# Substitutions in an antibody Fv against CowN

The starting design is an antibody Fv modelled against the N(2)-fixation sustaining protein CowN from Dechloromonas aromatica.

Target sequence: MPQDCACRKTDRYVSFQDIDCTGNARRLMEHLDRQLSIPGRSTAFWEYFAKKRAGSAAAKPDDLFLIHSNINQFREFFEQWNDSDALSLLLQIEEECC

Starting design: VH: QVQLQESGPGLVKPSETLSLTCTVSGFSVSSHALHWVRQAPGKGLEWLGVIKIRGRTTYNTPFTSRLTISVDTSKNQFSLKLSSVTAADTAVYYCARGNQLALDHWGQGTLVTVSS VL: EIVLTQSPDFQSVTPKEKVTITCRASQSVFKVLHWYQQKPDQSPKLLIKHASTLESGIPSRFSGSGSGTDFTLTINSLEAEDAATYYCQQAYSSPRTFGQGTKLEIK

Folding the sequences together gives this model.
């Protein structure tokens, strides 16, 4: 049985046109990567997060799980750097994919 | 075609429970966040609460002790119960579908009057 | 709770004019602000989501702008059918809140 921190896909995952949870999670990670590529924006937490995200081939966590498990860190980070598009996407993922 | 339709009694006595059902078509109640919004006669819109896809609810602060939003997936419906009503709860009640954090489709609204 | 204050409360306007309605938030909602139109005796209709994204099927004379605390809805060439009450809504922070509304009437 999945834990409450693991995001579930909707019953209508192949309803693709309204909710693309996997794609939205990937797009949020792209926002993160862009921000982290700017000097001075990474922290010890994000270095640790990168290791969790890399995982191993057999145990690589999916993006939705990582986002939901660290949602406050993502929110605080995107607020700090005023990334409004990332914040909107984060909130959509929380409401529509978790 | 996405549609939402409110139903329920138009008249409720003070201190009783207001109970409304929203019947949806063109989408599953399990695929979107679902909201209730109300509008007192001649007044603005007031957000009441949401039930999210995994069933978690969030209610507007004044309603946390009185409001329940629930889903019946077998009937493709979601509902609102508001207990201990007073005349201040007289309003048009709307159900609405959440999409990208916006309310992209709304029911036609149903007037509920709280009167002795 | 985030308070949204619209201005003006009421405006009587002539067709073909440009109309500007503002929504000011008591704290930053970044871009998570939406605009709705409600004609008399009708349900609200979504016009603009996330400050500036026009909803499908909405005429291009409607546009939105802003971020943070200051937002604007613009109707570039008003048509008679645009007589309605307009509401902003923030969905950044719970509880979600609406502005008090701006009523547009045709002269």

All structures and effects on binding here come from computation, not experiment. Binder residues carry H: (heavy) or L: (light) and are numbered sequentially along each chain; target residues have no prefix.

The Fv sits mainly along the target's C-terminal helix. H:L101 rests against L91, Q92 and E95, while L:F30 and L:Y92 cover the surface around L87. H:K52 and H:R56 form salt bridges with E94, and L:R96 forms one with E95.

## 1. H:S31F/L101I

H:S31F/L101I scores level with the starting design and is not kept. In CDR-H1, H:F31 meets V14, where serine only grazed I19. In CDR-H3, isoleucine retains leucine's contacts with L91, Q92 and E95, as suits a similar aliphatic side chain, and adds a backbone hydrogen bond to E96. Loss of the E94 salt bridges may offset these gains.

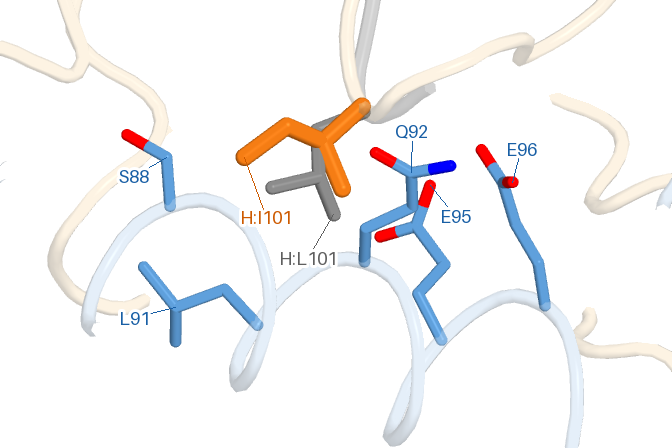
H:L101I beside L91, Q92, E95 and E96, with the old side chain gray, the new one orange and target residues blue. Only one of the repeated predictions is pictured each time, with dashes for its possible hydrogen bonds; only those that persist from model to model count as bonds in the text.

## 2. H:K52R

Predicted binding is essentially unchanged by H:K52R, so lysine stays. This CDR-H2 residue moves its salt bridge from E94 to E95, and H:R56 also loses its bridge to E94. The adjacent glutamates seem to offer alternative partners for a positive charge.

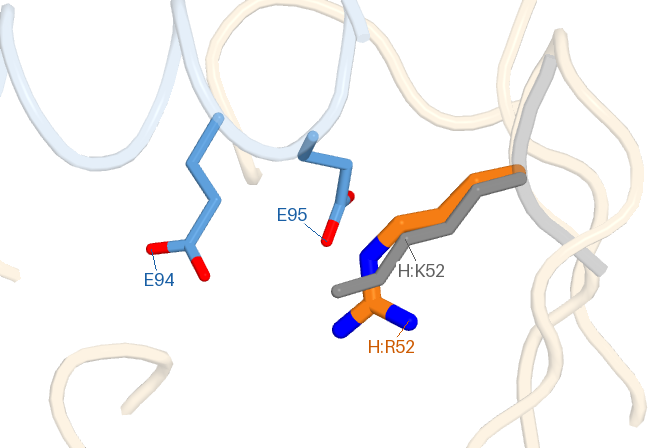
H:K52R with target E94 and E95.

## 3. H:R54S

The H:R54S mutant is about as likely to bind as the start, by the model, and is set aside. Arginine in CDR-H2 hydrogen-bonds to the D4 backbone and lies against C98; serine only brushes C98. Either those contacts matter little, or new ones, including a salt bridge from L:K31 to D85, compensate.

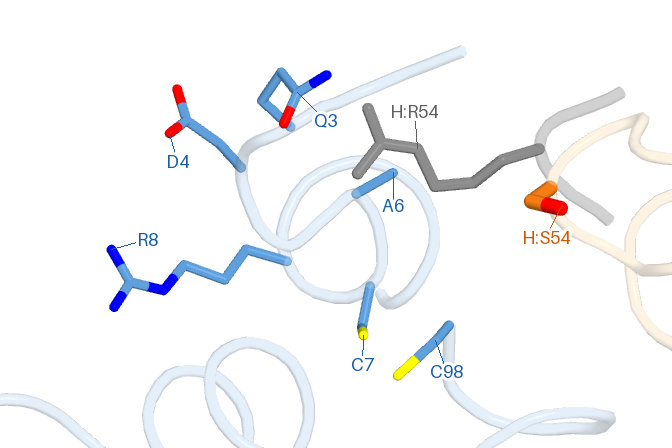
H:R54S near target D4, A6 and C98.

## 4. H:Q100N

H:Q100N makes no clear difference to predicted binding and is dropped. The shorter CDR-H3 amide loses contact with Q92 but preserves the backbone hydrogen bond to E96, which may matter more here than side-chain reach.

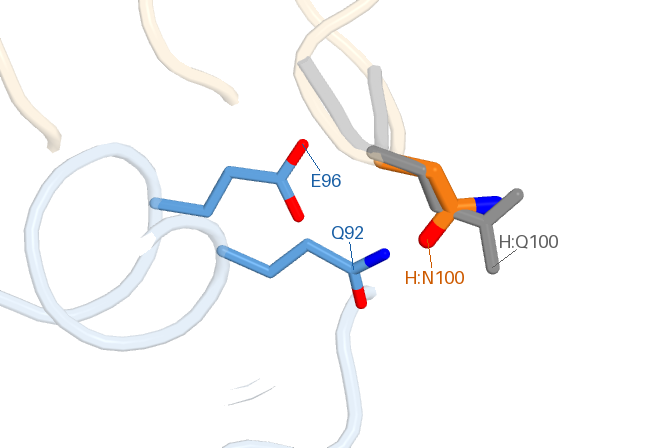
H:Q100N with target Q92 and E96.

## 5. H:S28P/S31R

H:S28P/S31R is predicted to improve binding and becomes the best design so far. Previously, H:S28 had no stable partner and H:S31 scarcely reached I19. Both new CDR-H1 residues lie against F16 in a target loop. The proline ring and arginine's aliphatic stem plausibly cover this aromatic side chain, though their contributions cannot be separated.

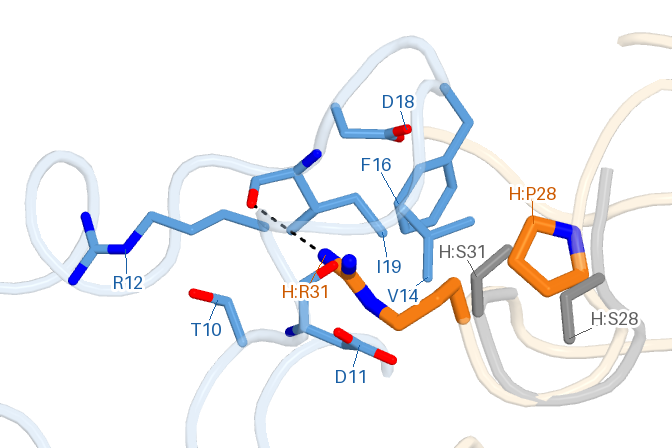
H:S28P/S31R near target F16, D18 and I19.

## 6. H:R31N/I53T

H:R31N/I53T roughly ties with the best design so far and is not adopted. H:N31 keeps the F16 contact and hydrogen-bonds to D18. In CDR-H2, H:T53 stays against E96 and bonds to its backbone. The new hydrogen bonds may only repay the cost of taking polar groups out of water.

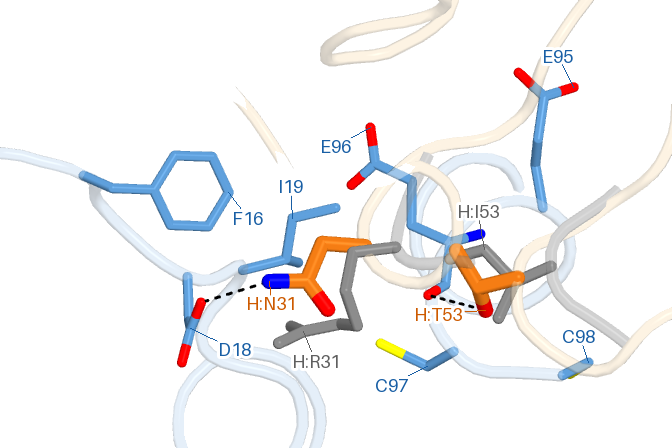
H:R31N/I53T with target F16, D18 and E96.

## 7. H:A33Y/L:F30A

H:A33Y/L:F30A is far less likely to bind, by the model, and is discarded. The complex cannot be placed reliably, so new contacts are unknown. Beforehand, H:A33 in CDR-H1 sits against E95, and L:F30 in CDR-L1 spans E79, N82, S84 and L87. Tyrosine might crowd the first site, alanine might uncover the second, or both.

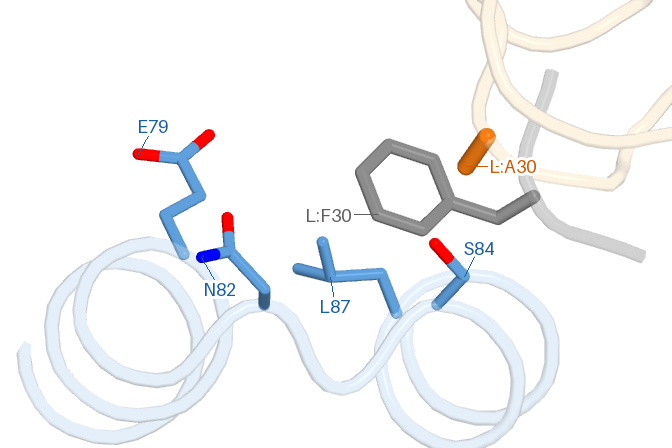
L:F30A with target E79, N82, S84 and L87.

## 8. H:R54W/L:Y92W

The modelled interface deteriorates sharply with H:R54W/L:Y92W, which is rejected. H:W54 exchanges C98 for a broad surface including A6, C7, E94 and E95. In CDR-L3, L:W92 still meets L87 and L91 but loses tyrosine's hydrogen bond to E79, while L:F30 loses E79 and N82. Disruption around E79 is a plausible cause, although neither substitution is tested alone.

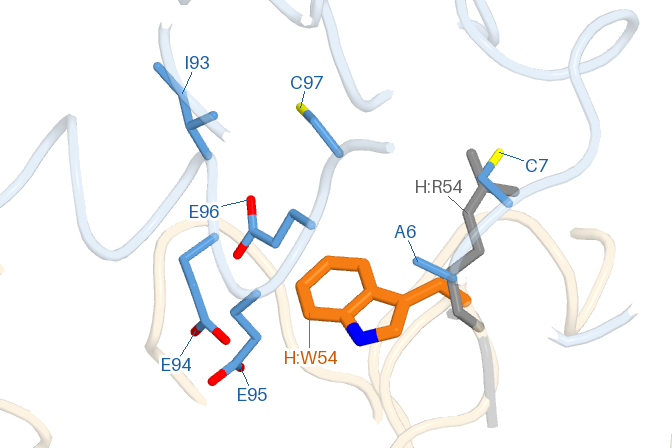
H:R54W among target A6, C7, E94, E95 and C97.

## 9. H:R31S/I53F

With H:R31S/I53F, predicted binding holds steady, and the best design so far stands. H:S31 still touches F16 and adds a backbone hydrogen bond to R12. H:F53 leaves E96 for T10, R12, C97 and C98. These gains may be cancelled as H:P28 loses F16 and H:K52 loses its salt bridge.

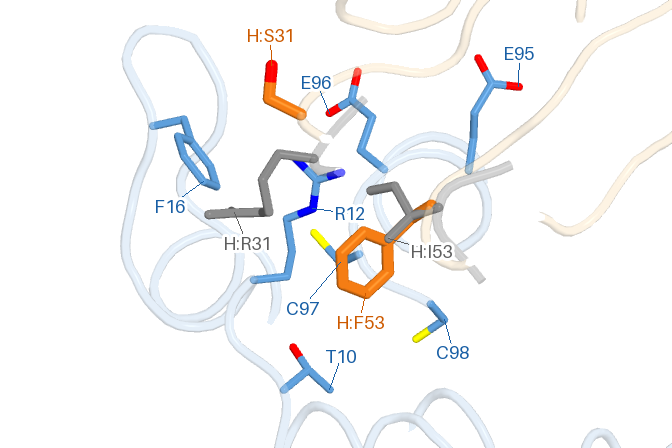
H:R31S/I53F near target T10, R12, F16, C97 and C98.

## 10. H:N99Y/L:F30Y

H:N99Y/L:F30Y is predicted to bind more tightly, and both substitutions are carried forward. In CDR-H3, asparagine only skimmed E96, whereas H:Y99 settles against I19, which H:H32 now also contacts. L:Y30 keeps S84 and L87 but gives up E79 and N82 in this model. Covering the hydrophobic I19 is a reasonable explanation, but the result belongs to the pair.

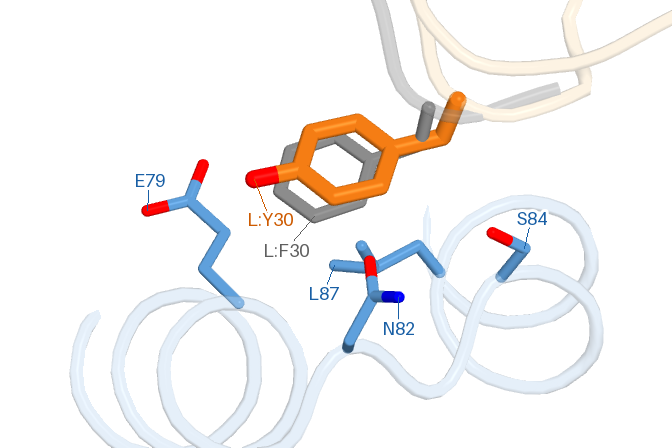
L:F30Y beside target E79, N82, S84 and L87.

## 11. H:P28S/R31S

Restoring the original serines with H:P28S/R31S scores about the same as the best design so far, which keeps proline and arginine. The reversion removes their contacts with Y13 and F16 and the salt bridge that H:R31 now makes to D18. H:Y99 gains a hydrogen bond to Q17. The benefit seen in mutant 5 thus appears to depend on context, perhaps because H:Y99 now holds the same target loop.

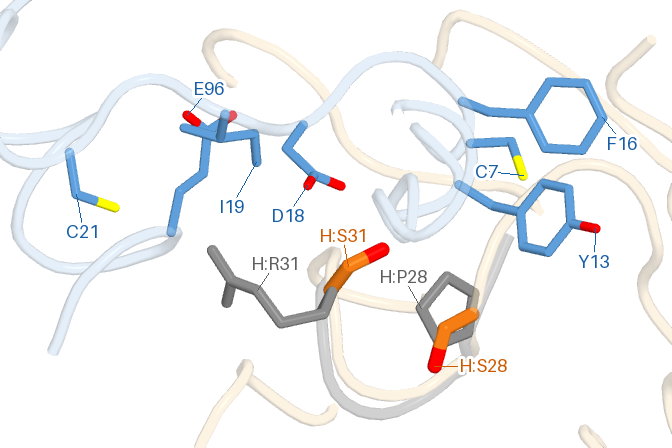
H:P28S/R31S with target Y13, F16, D18 and I19.

## 12. H:L34N

H:L34N scores slightly above the best design so far and replaces it. Neither side chain at this CDR-H1 position has a persistent target partner, so contacts do not explain the small gain.

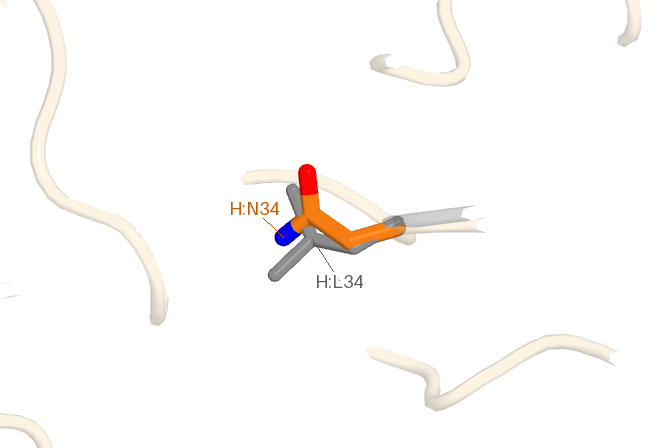
H:L34N, with no target residue near enough to draw.

## 13. H:I53W/L:H50S

H:I53W/L:H50S is predicted to impair binding and is not kept. H:W53 retains C97 but trades E96 for A6 and C98. In CDR-L2, the short serine loses histidine's hydrogen bond to S88. The salt bridges of H:R31 and H:K52 also disappear. These polar losses may together outweigh the added aromatic surface.

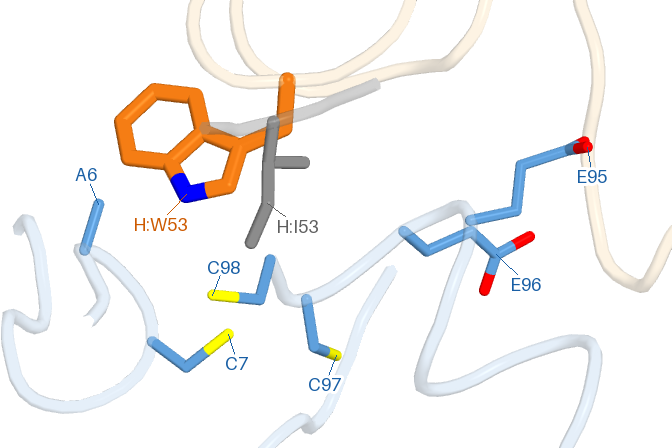
H:I53W near target A6, E96, C97 and C98.

## 14. H:R54I/L:K31N

The modelled interface neither improves nor deteriorates appreciably with H:R54I/L:K31N, which is set aside. Isoleucine touches C98 as arginine did, again suggesting that this position needs no charge. In CDR-L1, L:N31 keeps S84 and adds a hydrogen bond to D85, while H:F27 and H:R31 lose contact with F16.

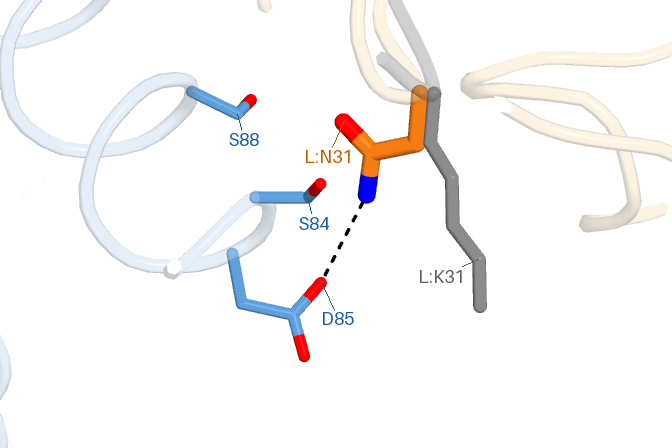
L:K31N beside target S84, D85 and S88.

## 15. H:R54M/L101H

H:R54M/L101H scores far below the best design so far and is discarded. H:M54 keeps C98 and adds A6 and R12. H:H101 still touches Q92 but leaves L91 and E95, hydrogen-bonding to S88 instead, and H:A33 also loses E95. A polar ring may be a poor replacement for aliphatic contact with L91, though methionine could share the blame.

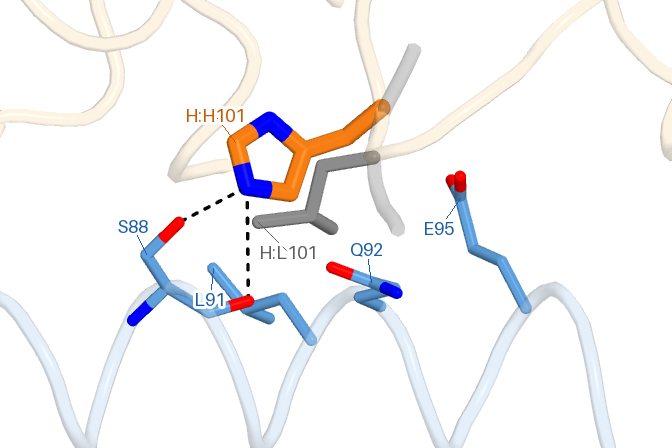
H:L101H with target S88, L91, Q92 and E95.

## 16. H:Y99N/L:Y30F

The reversion H:Y99N/L:Y30F is predicted to bind more weakly, so both tyrosines stay. H:N99 loses I19 and only brushes E96. L:F30 exchanges S84 for N82, and L:H50 loses its hydrogen bond to S88. This supports the result of mutant 10, still without separating the two positions.

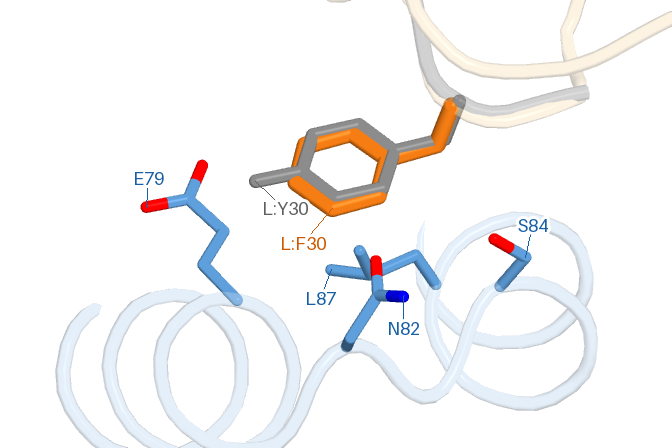
L:Y30F near target E79, N82, S84 and L87.

## The final design and what CowN favors

The best design overall is mutant 12, carrying H:S28P/S31R/L34N/N99Y and L:F30Y. It is predicted to bind far more tightly than the start, and its interface is modelled with confidence.

Final design: VH: QVQLQESGPGLVKPSETLSLTCTVSGFPVSRHANHWVRQAPGKGLEWLGVIKIRGRTTYNTPFTSRLTISVDTSKNQFSLKLSSVTAADTAVYYCARGYQLALDHWGQGTLVTVSS VL: EIVLTQSPDFQSVTPKEKVTITCRASQSVYKVLHWYQQKPDQSPKLLIKHASTLESGIPSRFSGSGSGTDFTLTINSLEAEDAATYYCQQAYSSPRTFGQGTKLEIK

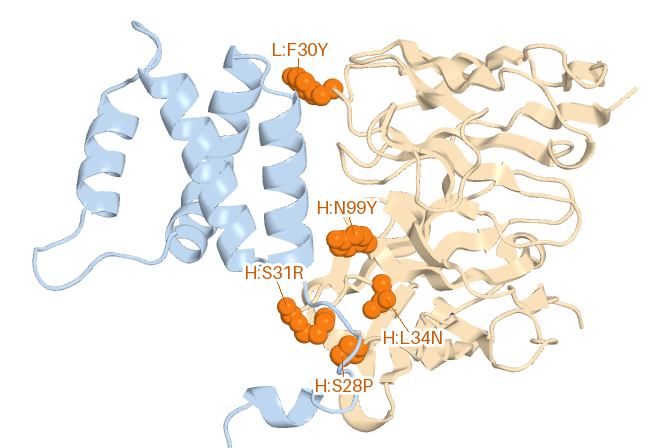
The final complex, with the target pale blue, the binder pale orange and side chains that differ from the start as orange spheres.

Along the target helix, the predictions favor hydrophobic contact with a polar rim. That means an aliphatic residue such as H:L101 against L91, a tyrosine like L:Y92 that covers L87 and L91 while bonding to E79, and a hydrogen-bond partner such as L:H50 for S88. Basic H:K52, H:R56 and L:R96 complement E94 and E95, although several mutants lose the E94 salt bridges at no net predicted cost.

The best-supported gain is the tyrosine pair, H:Y99 on I19 and L:Y30 on S84 and L87. H:P28 and H:R31 add coverage of F16 but appear dispensable once that pair is present. H:R54 tolerates serine or isoleucine.

The predictions disfavor bulk at H:A33 combined with loss of the ring at L:30, tryptophans at both H:54 and L:92, histidine at H:101 with methionine at H:54, and, less severely, tryptophan at H:53 with serine at L:50. Each warning rests on paired substitutions, but together they suggest preserving the fit along the helix before adding contacts at its edges.